A methionine lies on one helix of the target, a PD-(D/E)XK nuclease superfamily protein from Alphaproteobacteria, amid a stretch of aliphatic and aromatic side chains. An 85-residue helical minibinder was modelled against this surface. Structures and outcomes alike were computed rather than measured, with the effect of each swap judged from the predicted interface.

Target sequence: MPELIEILKPEVEATIERLHSKKFRPDPIAGEHFSKIVSVMSSAYKRHGYILEKAILERLKQNPDFVVWEDQKFQVPSTADHIVDSAIQNPEDVFGSETSYREGHRKLQVDAILYKPKTKQIFAYEIKRGSGLHDAGKRRSILRDLLCLQTLLKSYGEGKGFDILGARAHIIFYYGQCSIKKPFSLTKDELDEHFGYPIVDEIEEVNDYFRSRLFSILSG

Starting binder sequence: DDDDEEEKFLKAINKILDELQKLFLSFFGGDSEEIREKIKKFFKEAKKQLRKQVKENGYGPKKLKKFFKKVIKALIKFMKDQQDD

This is the structural model for those sequences.
Amino acid sequence: MPELIEILKPEVEATIERLHSKKFRPDPIAGEHFSKIVSVMSSAYKRHGYILEKAILERLKQNPDFVVWEDQKFQVPSTADHIVDSAIQNPEDVFGSETSYREGHRKLQVDAILYKPKTKQIFAYEIKRGSGLHDAGKRRSILRDLLCLQTLLKSYGEGKGFDILGARAHIIFYYGQCSIKKPFSLTKDELDEHFGYPIVDEIEEVNDYFRSRLFSILSG
Amino acid sequence: DDDDEEEKFLKAINKILDELQKLFLSFFGGDSEEIREKIKKFFKEAKKQLRKQVKENGYGPKKLKKFFKKVIKALIKFMKDQQDD
């Protein structure tokens, strides 16, 4: 089994190369050098979010007891949206609410889906790098999608041929501040216990590598 | 009216420094409140020095370019020193 860092290094290096060669429009007041640093750091924040998503997904795949995938075209039928419309003010009301997964009029990108055969539990995750500085409209949209996922996930997993005794949708705010409340949200320090499998040290090694490489192009 | 243009300029640059502070905190602050406070103090001092630079030397592009080069060099040195500690 290769170490997670060895799996992720090519993606980190490709990302660093794009950041280093990035074209930008200089701010006429701040000048070219300062504008370059701000532009690189802003782009790095976004691109690191993708690295983090991939690192979590790949680390989970390293556990032979886990079945892990992603779904960029997860279907949301209107029946799920209607159930969630009445629950948005009281989000925990969706627990125990289930609806049939089927082709819908809109789609979600689900960053990671985990099935644990030993416990027959299925999980779905949205992954955010850090504090969600989202306005209220964006936060409601994120919550709506998460709750729709919660209502569909058991049926979705059964459609894949899995025996499902429980389903939970979560959002991970990896670096800390949660704009979505428990029990839906998870942070970095909760992940090893949540998964029952050590992931955080390995992911932080990737993040340390990215940070070191980013610092080298800022300094050089 | 020159004071008004000066304050508009300082507000615009302070917003850029605030954004940069947030980005540096997000990458380099980690879980250490000590490191996070040192980053915050660095940018607070940078804003103070910017105001002094503008008051004493104006805000022409060449002078500000030199000032911002110094700020970035100091920030990189500051961050390197934190890694060595």

The methionine, target M41, met L23, F24 and F27 of the binder's first helix. The binder's third helix reached from target H33 and F34 on one side to F215 on the other. All swaps below were in the binder, each made on the best design so far, initially the starting sequence.

## Candidate 1: both helices

S26→N/K69→E/M79→A was expected to be a much weaker binder. Binder S26 had rested on target Y45 and formed a backbone hydrogen bond with R129, while binder K69 and M79 had touched target H33 and F215. The variant could not be placed reliably, so its contacts were unknown. Alanine may have left F215 less covered, but no swap could be singled out.

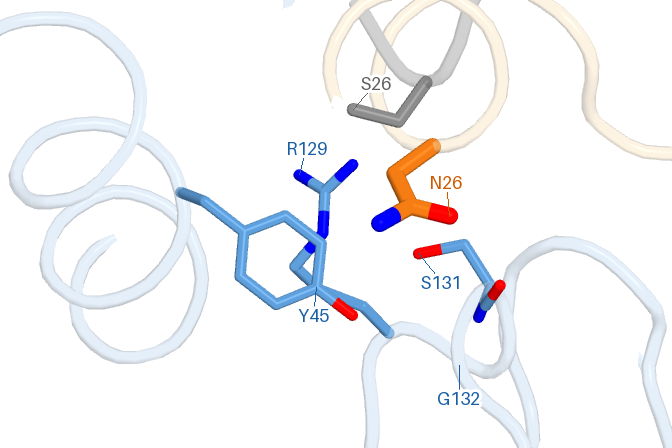
S26→N near target Y45 and R129, with the old side chain gray, the new one orange and target residues blue. Dashes in these pictures mark polar contacts in a single prediction; a bond that most other predictions lack is treated as absent in the text.

## Candidate 2: the aromatic cluster

F24→E/F27→L/F28→W was expected to hurt severely. Binder F24 had lain against target M41, and binder F28 against target R211 and F215. Binder F27 had nestled among target M41, A44, Y45, H48, R129, F210 and L214. No dependable pose emerged. Adding a charge, removing a ring and enlarging another plausibly spoiled a closely fitted hydrophobic patch.

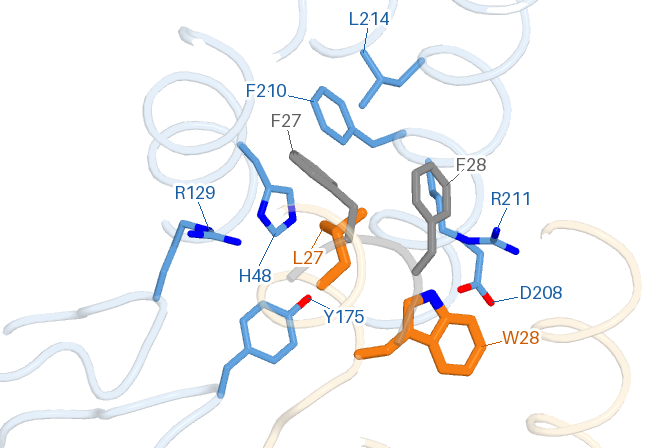
F27→L/F28→W near target H48, R129, F210, R211 and L214.

## Candidate 3: position 28

F28→L alone gave what was expected to be a weaker binder. The phenylalanine's contacts with target R211 and F215 gave way to an uncertain pose. Leucine is also hydrophobic, which suggested that the ring's size or flat face mattered beside an arginine and another aromatic.

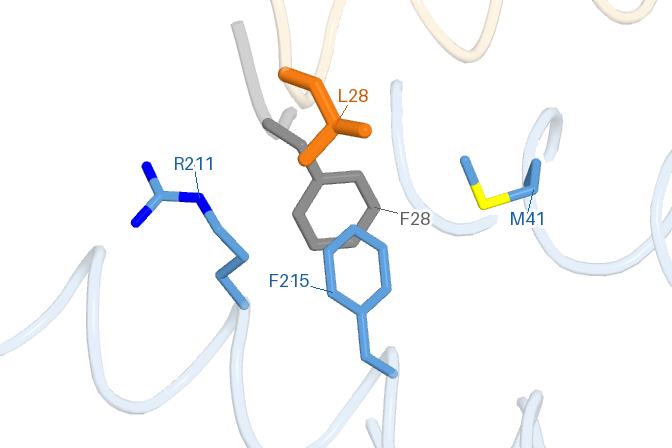
F28→L near target M41, R211 and F215.

## Candidate 4: positions 20, 64 and 80

With L20→M/L64→I/K80→S, predicted binding was essentially unchanged. At binder position 20, methionine kept the contact with target F34 and traded V38 for I37. Binder I64 grazed target I29 as leucine had, and binder S80 still reached target F215. These positions appeared to allow some latitude, but the swaps were not kept.

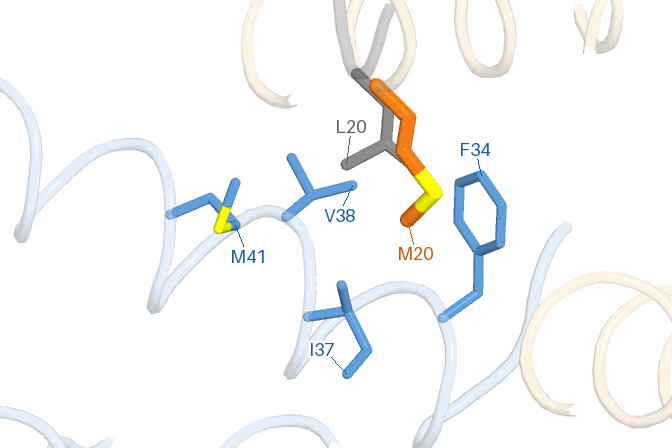
L20→M near target F34, I37, V38 and M41.

## Candidate 5: polar side chains

S26→N/F68→N/I76→T was expected to hurt. Besides S26's contacts with target Y45 and R129, the swaps put at risk binder F68's packing against target A30 and F34, and binder I76's against target F215 and S219. The model found no convincing arrangement. Smaller, more polar residues probably covered the target's aromatics poorly, though the individual costs were unresolved.

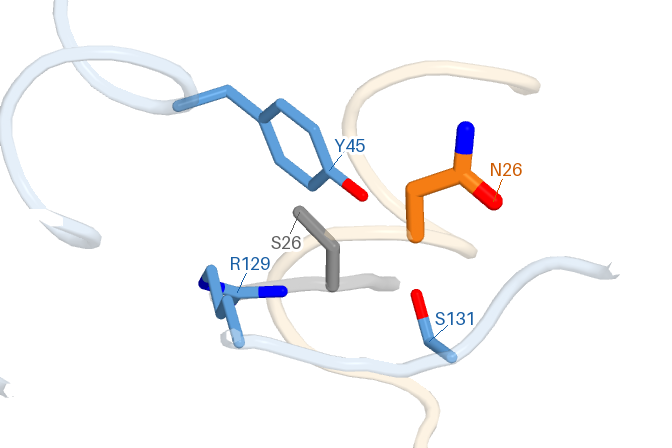
S26→N near target Y45, R129 and S131.

## Candidate 6: positions 19, 28 and 80

A weaker binder was expected from E19→L/F28→L/K80→M. Binder E19 had only brushed target V38 and S42, while binder F28 and K80 had both met target F215. The new pose was uncertain. F28→L had been unfavorable alone, and the two added hydrophobic residues evidently did not make up for it.

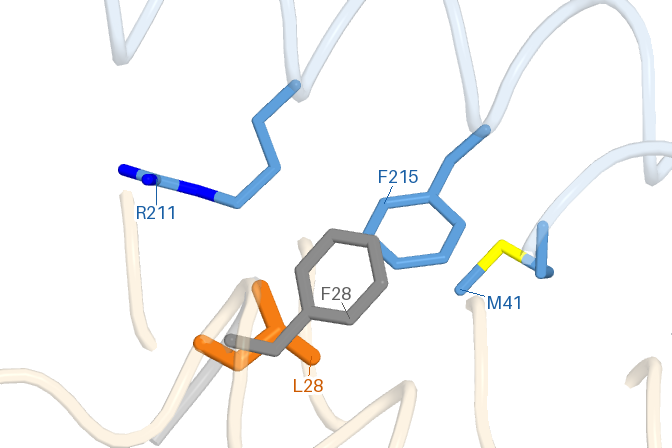
F28→L near target M41, R211 and F215.

## Candidate 7: positions 28, 69 and 72

F28→D/K69→S/I72→M was expected to weaken binding greatly. Binder K69 had touched target H33, and binder I72 had fitted against target H33, F34 and I37. No trustworthy contacts could be read afterwards. Aspartate might in principle pair with target R211, but could hardly replace a ring against F215. That was a plausible cause, although the other swaps may have contributed.

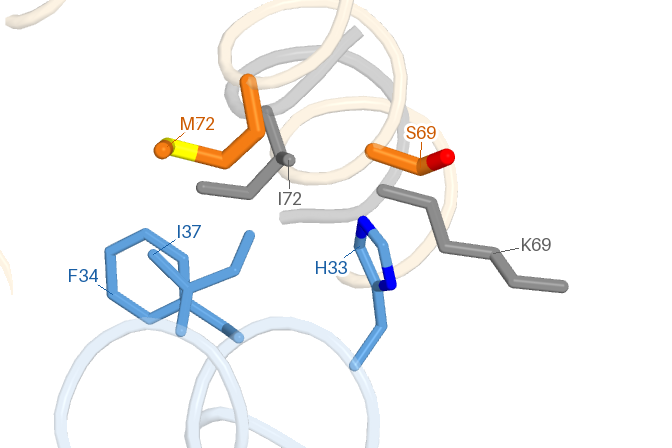
I72→M/K69→S near target H33, F34 and I37.

## Candidate 8: positions 19, 24 and 68

The combination E19→Y/F24→A/F68→L was expected to be a weaker binder. It removed the binder rings lying on target M41 and on target A30 and F34, and added one at the margin near target V38. The complex was not modelled with confidence. A peripheral ring seemed a poor substitute for those within the interface.

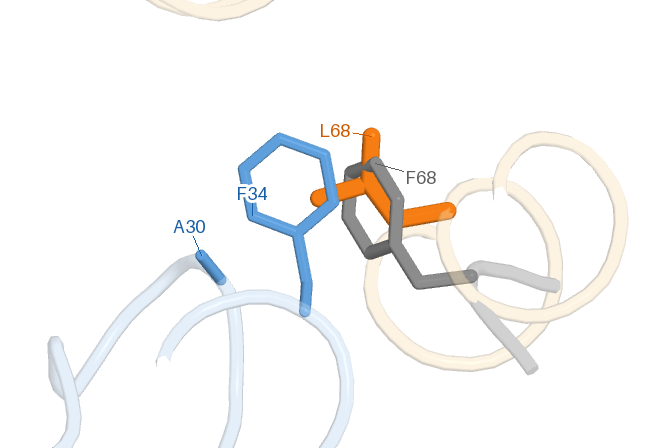
F68→L near target A30 and F34.

## Candidate 9: position 24

F24→Y was expected to make little difference. Tyrosine lay on target M41 as phenylalanine had, although binder I72 lost touch with target H33 and binder I76 with target F215. The retained ring probably preserved the favorable pairing of an aromatic face with methionine. The starting sequence remained the best design so far.

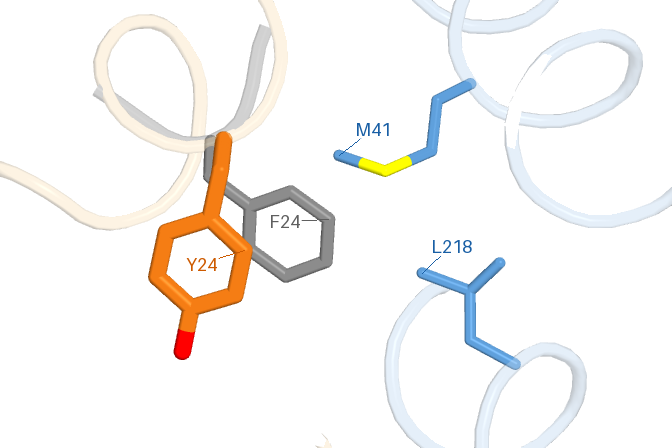
F24→Y near target M41 and L218.

## Candidate 10: position 27

F27→Y, by itself, was expected to hurt badly. The phenylalanine had been enclosed by target residues including M41, Y45, H48, F210 and L214, and the tyrosine variant had no reliable pose. A buried hydroxyl needs both room and a hydrogen-bonding partner, and this pocket may have lacked either. The same small addition thus had very different predicted effects one helical turn apart.

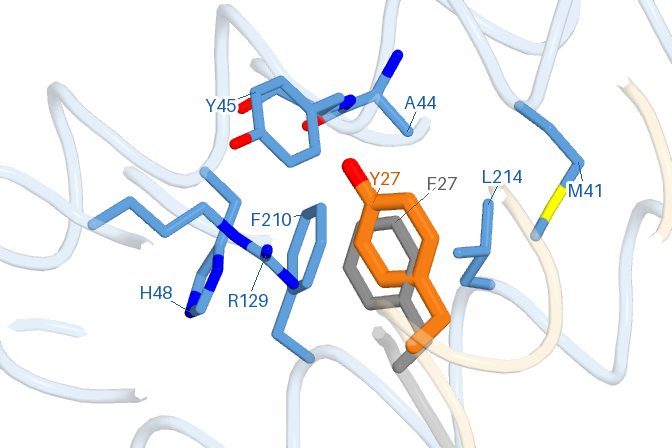
F27→Y among target M41, A44, Y45, H48, R129, F210 and L214.

## Candidate 11: positions 24, 64 and 80

F24→Q/L64→I/K80→E produced what was expected to be a far weaker binder. Binder F24 had covered target M41, and binder K80 had leaned on target F215, but the new contacts could not be established. Since L64→I had been tolerated in candidate 4, suspicion fell on the lost ring or the reversed charge.

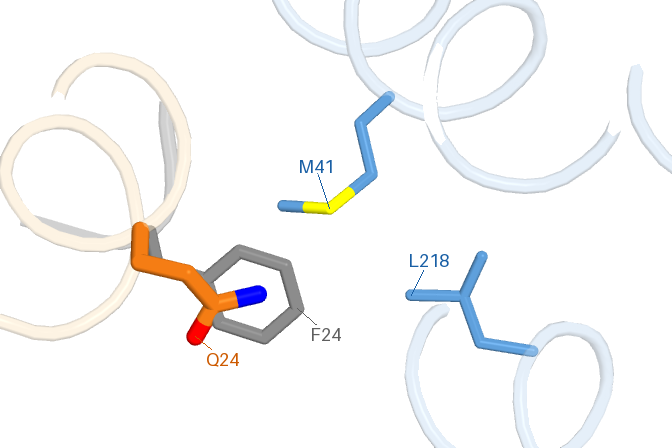
F24→Q near target M41 and L218.

## Candidate 12: positions 16, 65 and 83

I16→F/K65→Q/Q83→L was expected to be a much stronger binder. Binder I16 had touched only target F34, whereas phenylalanine also reached D27, I29 and A30 in the adjoining target loop. Binder K65 had lacked a steady partner, but glutamine hydrogen-bonded to the backbone of target P28 and rested against target G31. At binder position 83, leucine settled onto target F215, which glutamine had only skimmed. Binder F28 also gained target L218.

The swaps appeared to extend the interface at both ends while sparing its center, though their separate shares were unknown. All three were carried forward in the new best design so far.

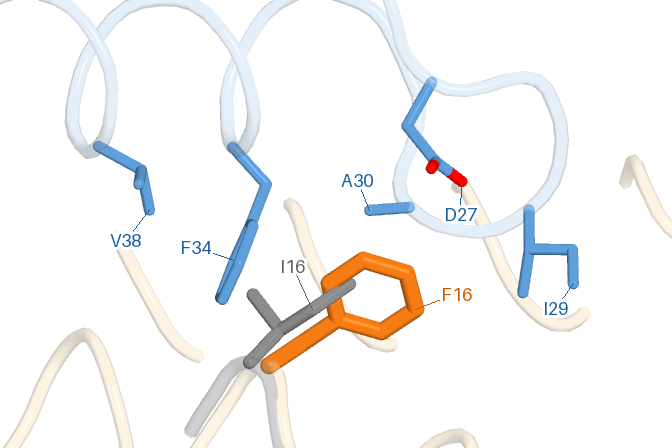
I16→F near target D27, I29, A30, F34 and V38.

## Candidate 13: position 19

E19→R was expected to hurt considerably. Binder E19 by then lay against target V38, and arginine kept that contact while adding a hydrogen bond to target S42. However, binder F16 lost target I29 and A30. The new bond may have been worth less than the packing lost against the loop.

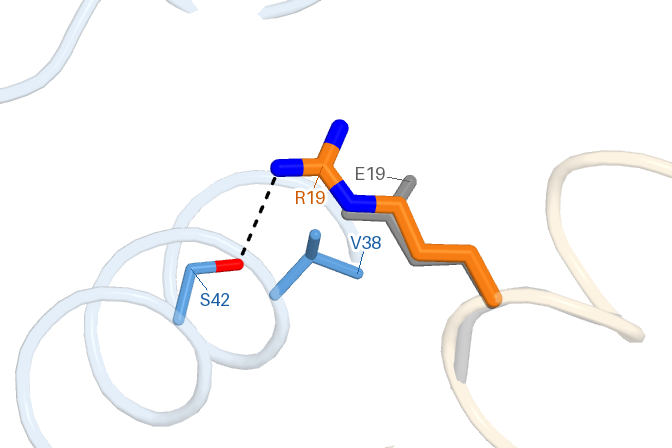
E19→R near target V38 and S42.

## Candidate 14: position 79

Weaker binding was expected after M79→V. Valine still touched target F215, but binder L20 lost target V38. A short, branched residue may have followed the aromatic surface less well than flexible methionine, and valine is also less suited to a helix.

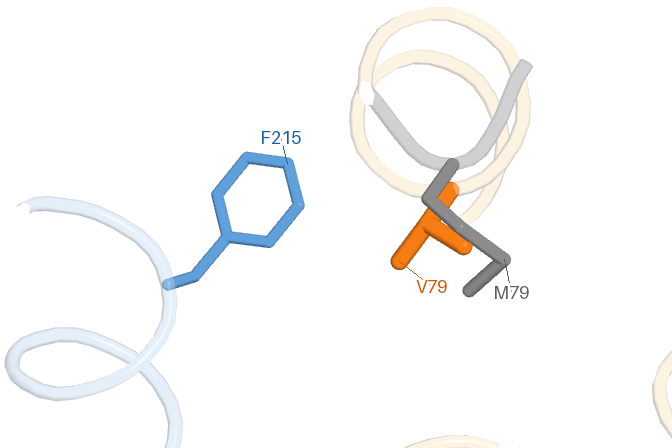
M79→V beside target F215.

## Candidate 15: position 12

A12→K was expected to help. Neither alanine nor lysine had a steady contact with the target, so the interface did not explain the gain. An effect on the binder's own helix or overall charge was possible. The swap was kept in the best design so far.

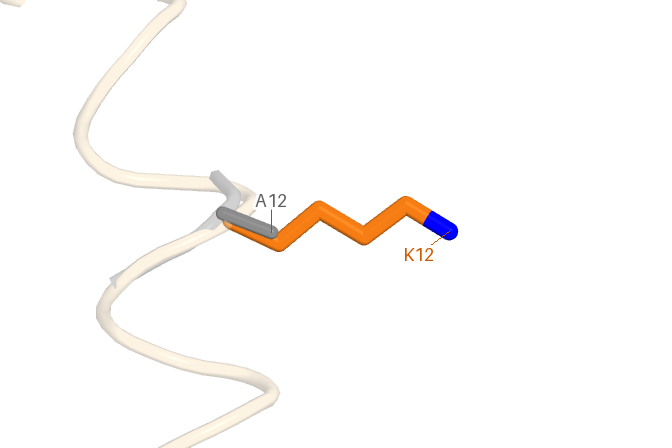
A12→K, with no target residue close enough to be drawn.

## Candidate 16: the first helix and its loop

For F24→V/F28→Q/D31→E, a much weaker binder was expected. Binder F24 had covered target M41, and binder F28 had spanned target M41, R211, F215 and L218. Binder D31 had formed a salt bridge with target K188, close to the like-charged D189. The pose became unreliable. Losing both rings seemed a likelier cause than lengthening the acid, though neither was isolated.

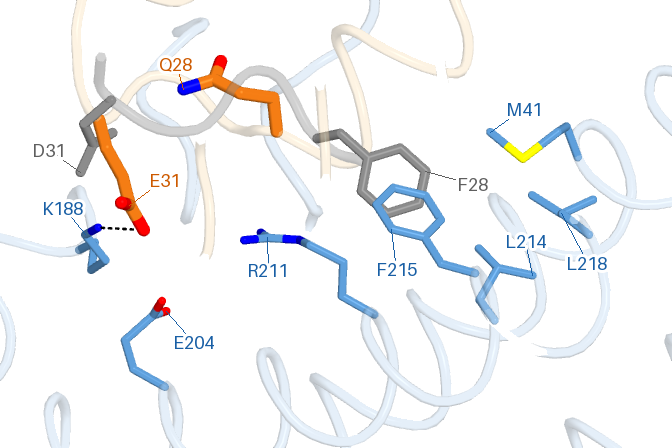
F28→Q/D31→E near target M41, K188, R211, F215 and L218.

## Candidate 17: position 30

G30→P was expected to hurt substantially. The binder's loop glycine had no steady partner, while proline touched target Y175, and binder F24 gained target I37, F215 and L218. Further along the helix, binder I13, F16 and L17 lost target I29, D27 and F34, respectively. Proline's restricted backbone may have shifted the helix, trading away its hold on the far end of the site.

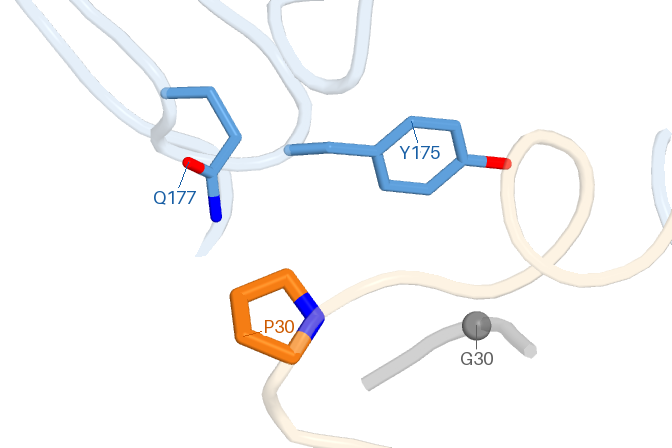
G30→P near target Y175 and Q177, with the old binder laid onto the new pose.

## Candidate 18: position 64

The swap L64→V was expected to give a far weaker binder. Both side chains only grazed target I29, and binder K12 and Q65 even gained contacts with target I29 and A30, respectively. The contacts did not account for the loss. Because the equally branched isoleucine had been tolerated in candidate 4, reduced bulk within the binder was one possible explanation.

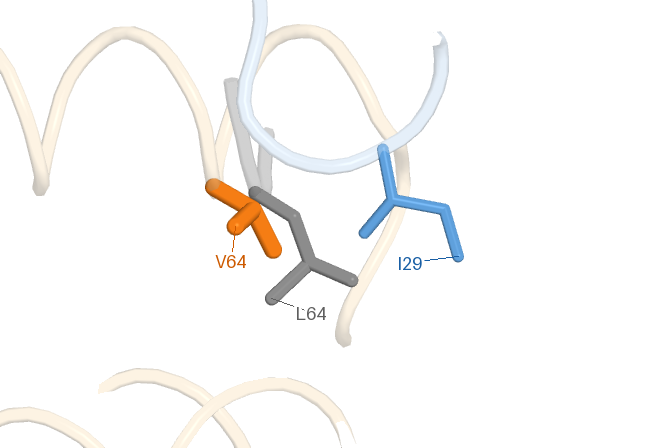
L64→V near target I29.

## What the target favored

The best design overall was candidate 15, carrying A12→K/I16→F/K65→Q/Q83→L. It had a confidently modelled interface and was expected to be a much stronger binder than the start.

Final binder sequence: DDDDEEEKFLKKINKFLDELQKLFLSFFGGDSEEIREKIKKFFKEAKKQLRKQVKENGYGPKKLQKFFKKVIKALIKFMKDQLDD

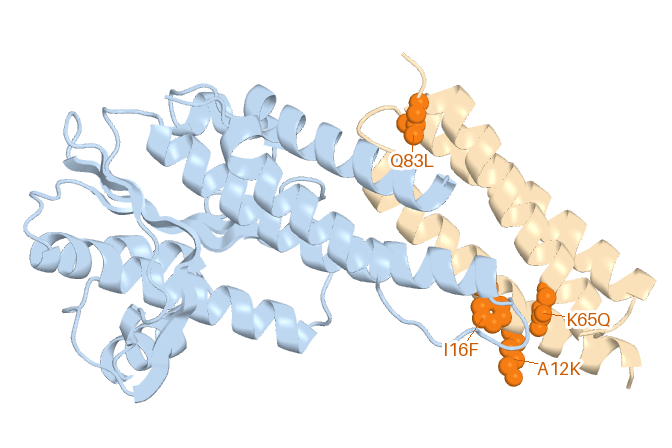
The whole final complex, with the target pale blue, the binder pale orange and side chains that differ from the start as orange spheres.

At the center, the predictions favored phenylalanine at binder position 27, in the pocket by target M41, Y45 and F210, and at binder position 28, against target R211 and F215. Binder position 24 accepted either phenylalanine or tyrosine over target M41.

Around this core, the favored design covered target F34 with hydrophobic residues at binder positions 16, 17, 20, 68 and 72, and target F215 with binder I76, M79 and L83. Its gains came from F16, Q65 and L83 as a set, the first two engaging the target's loop, and from K12 for reasons unexplained.

The predictions argued against tyrosine at binder position 27, leucine at 28, arginine at 19, proline at 30 and valine at 64 or 79. Combinations that removed the central rings also fared poorly, and a new contact was no assurance of improvement when packing elsewhere was lost.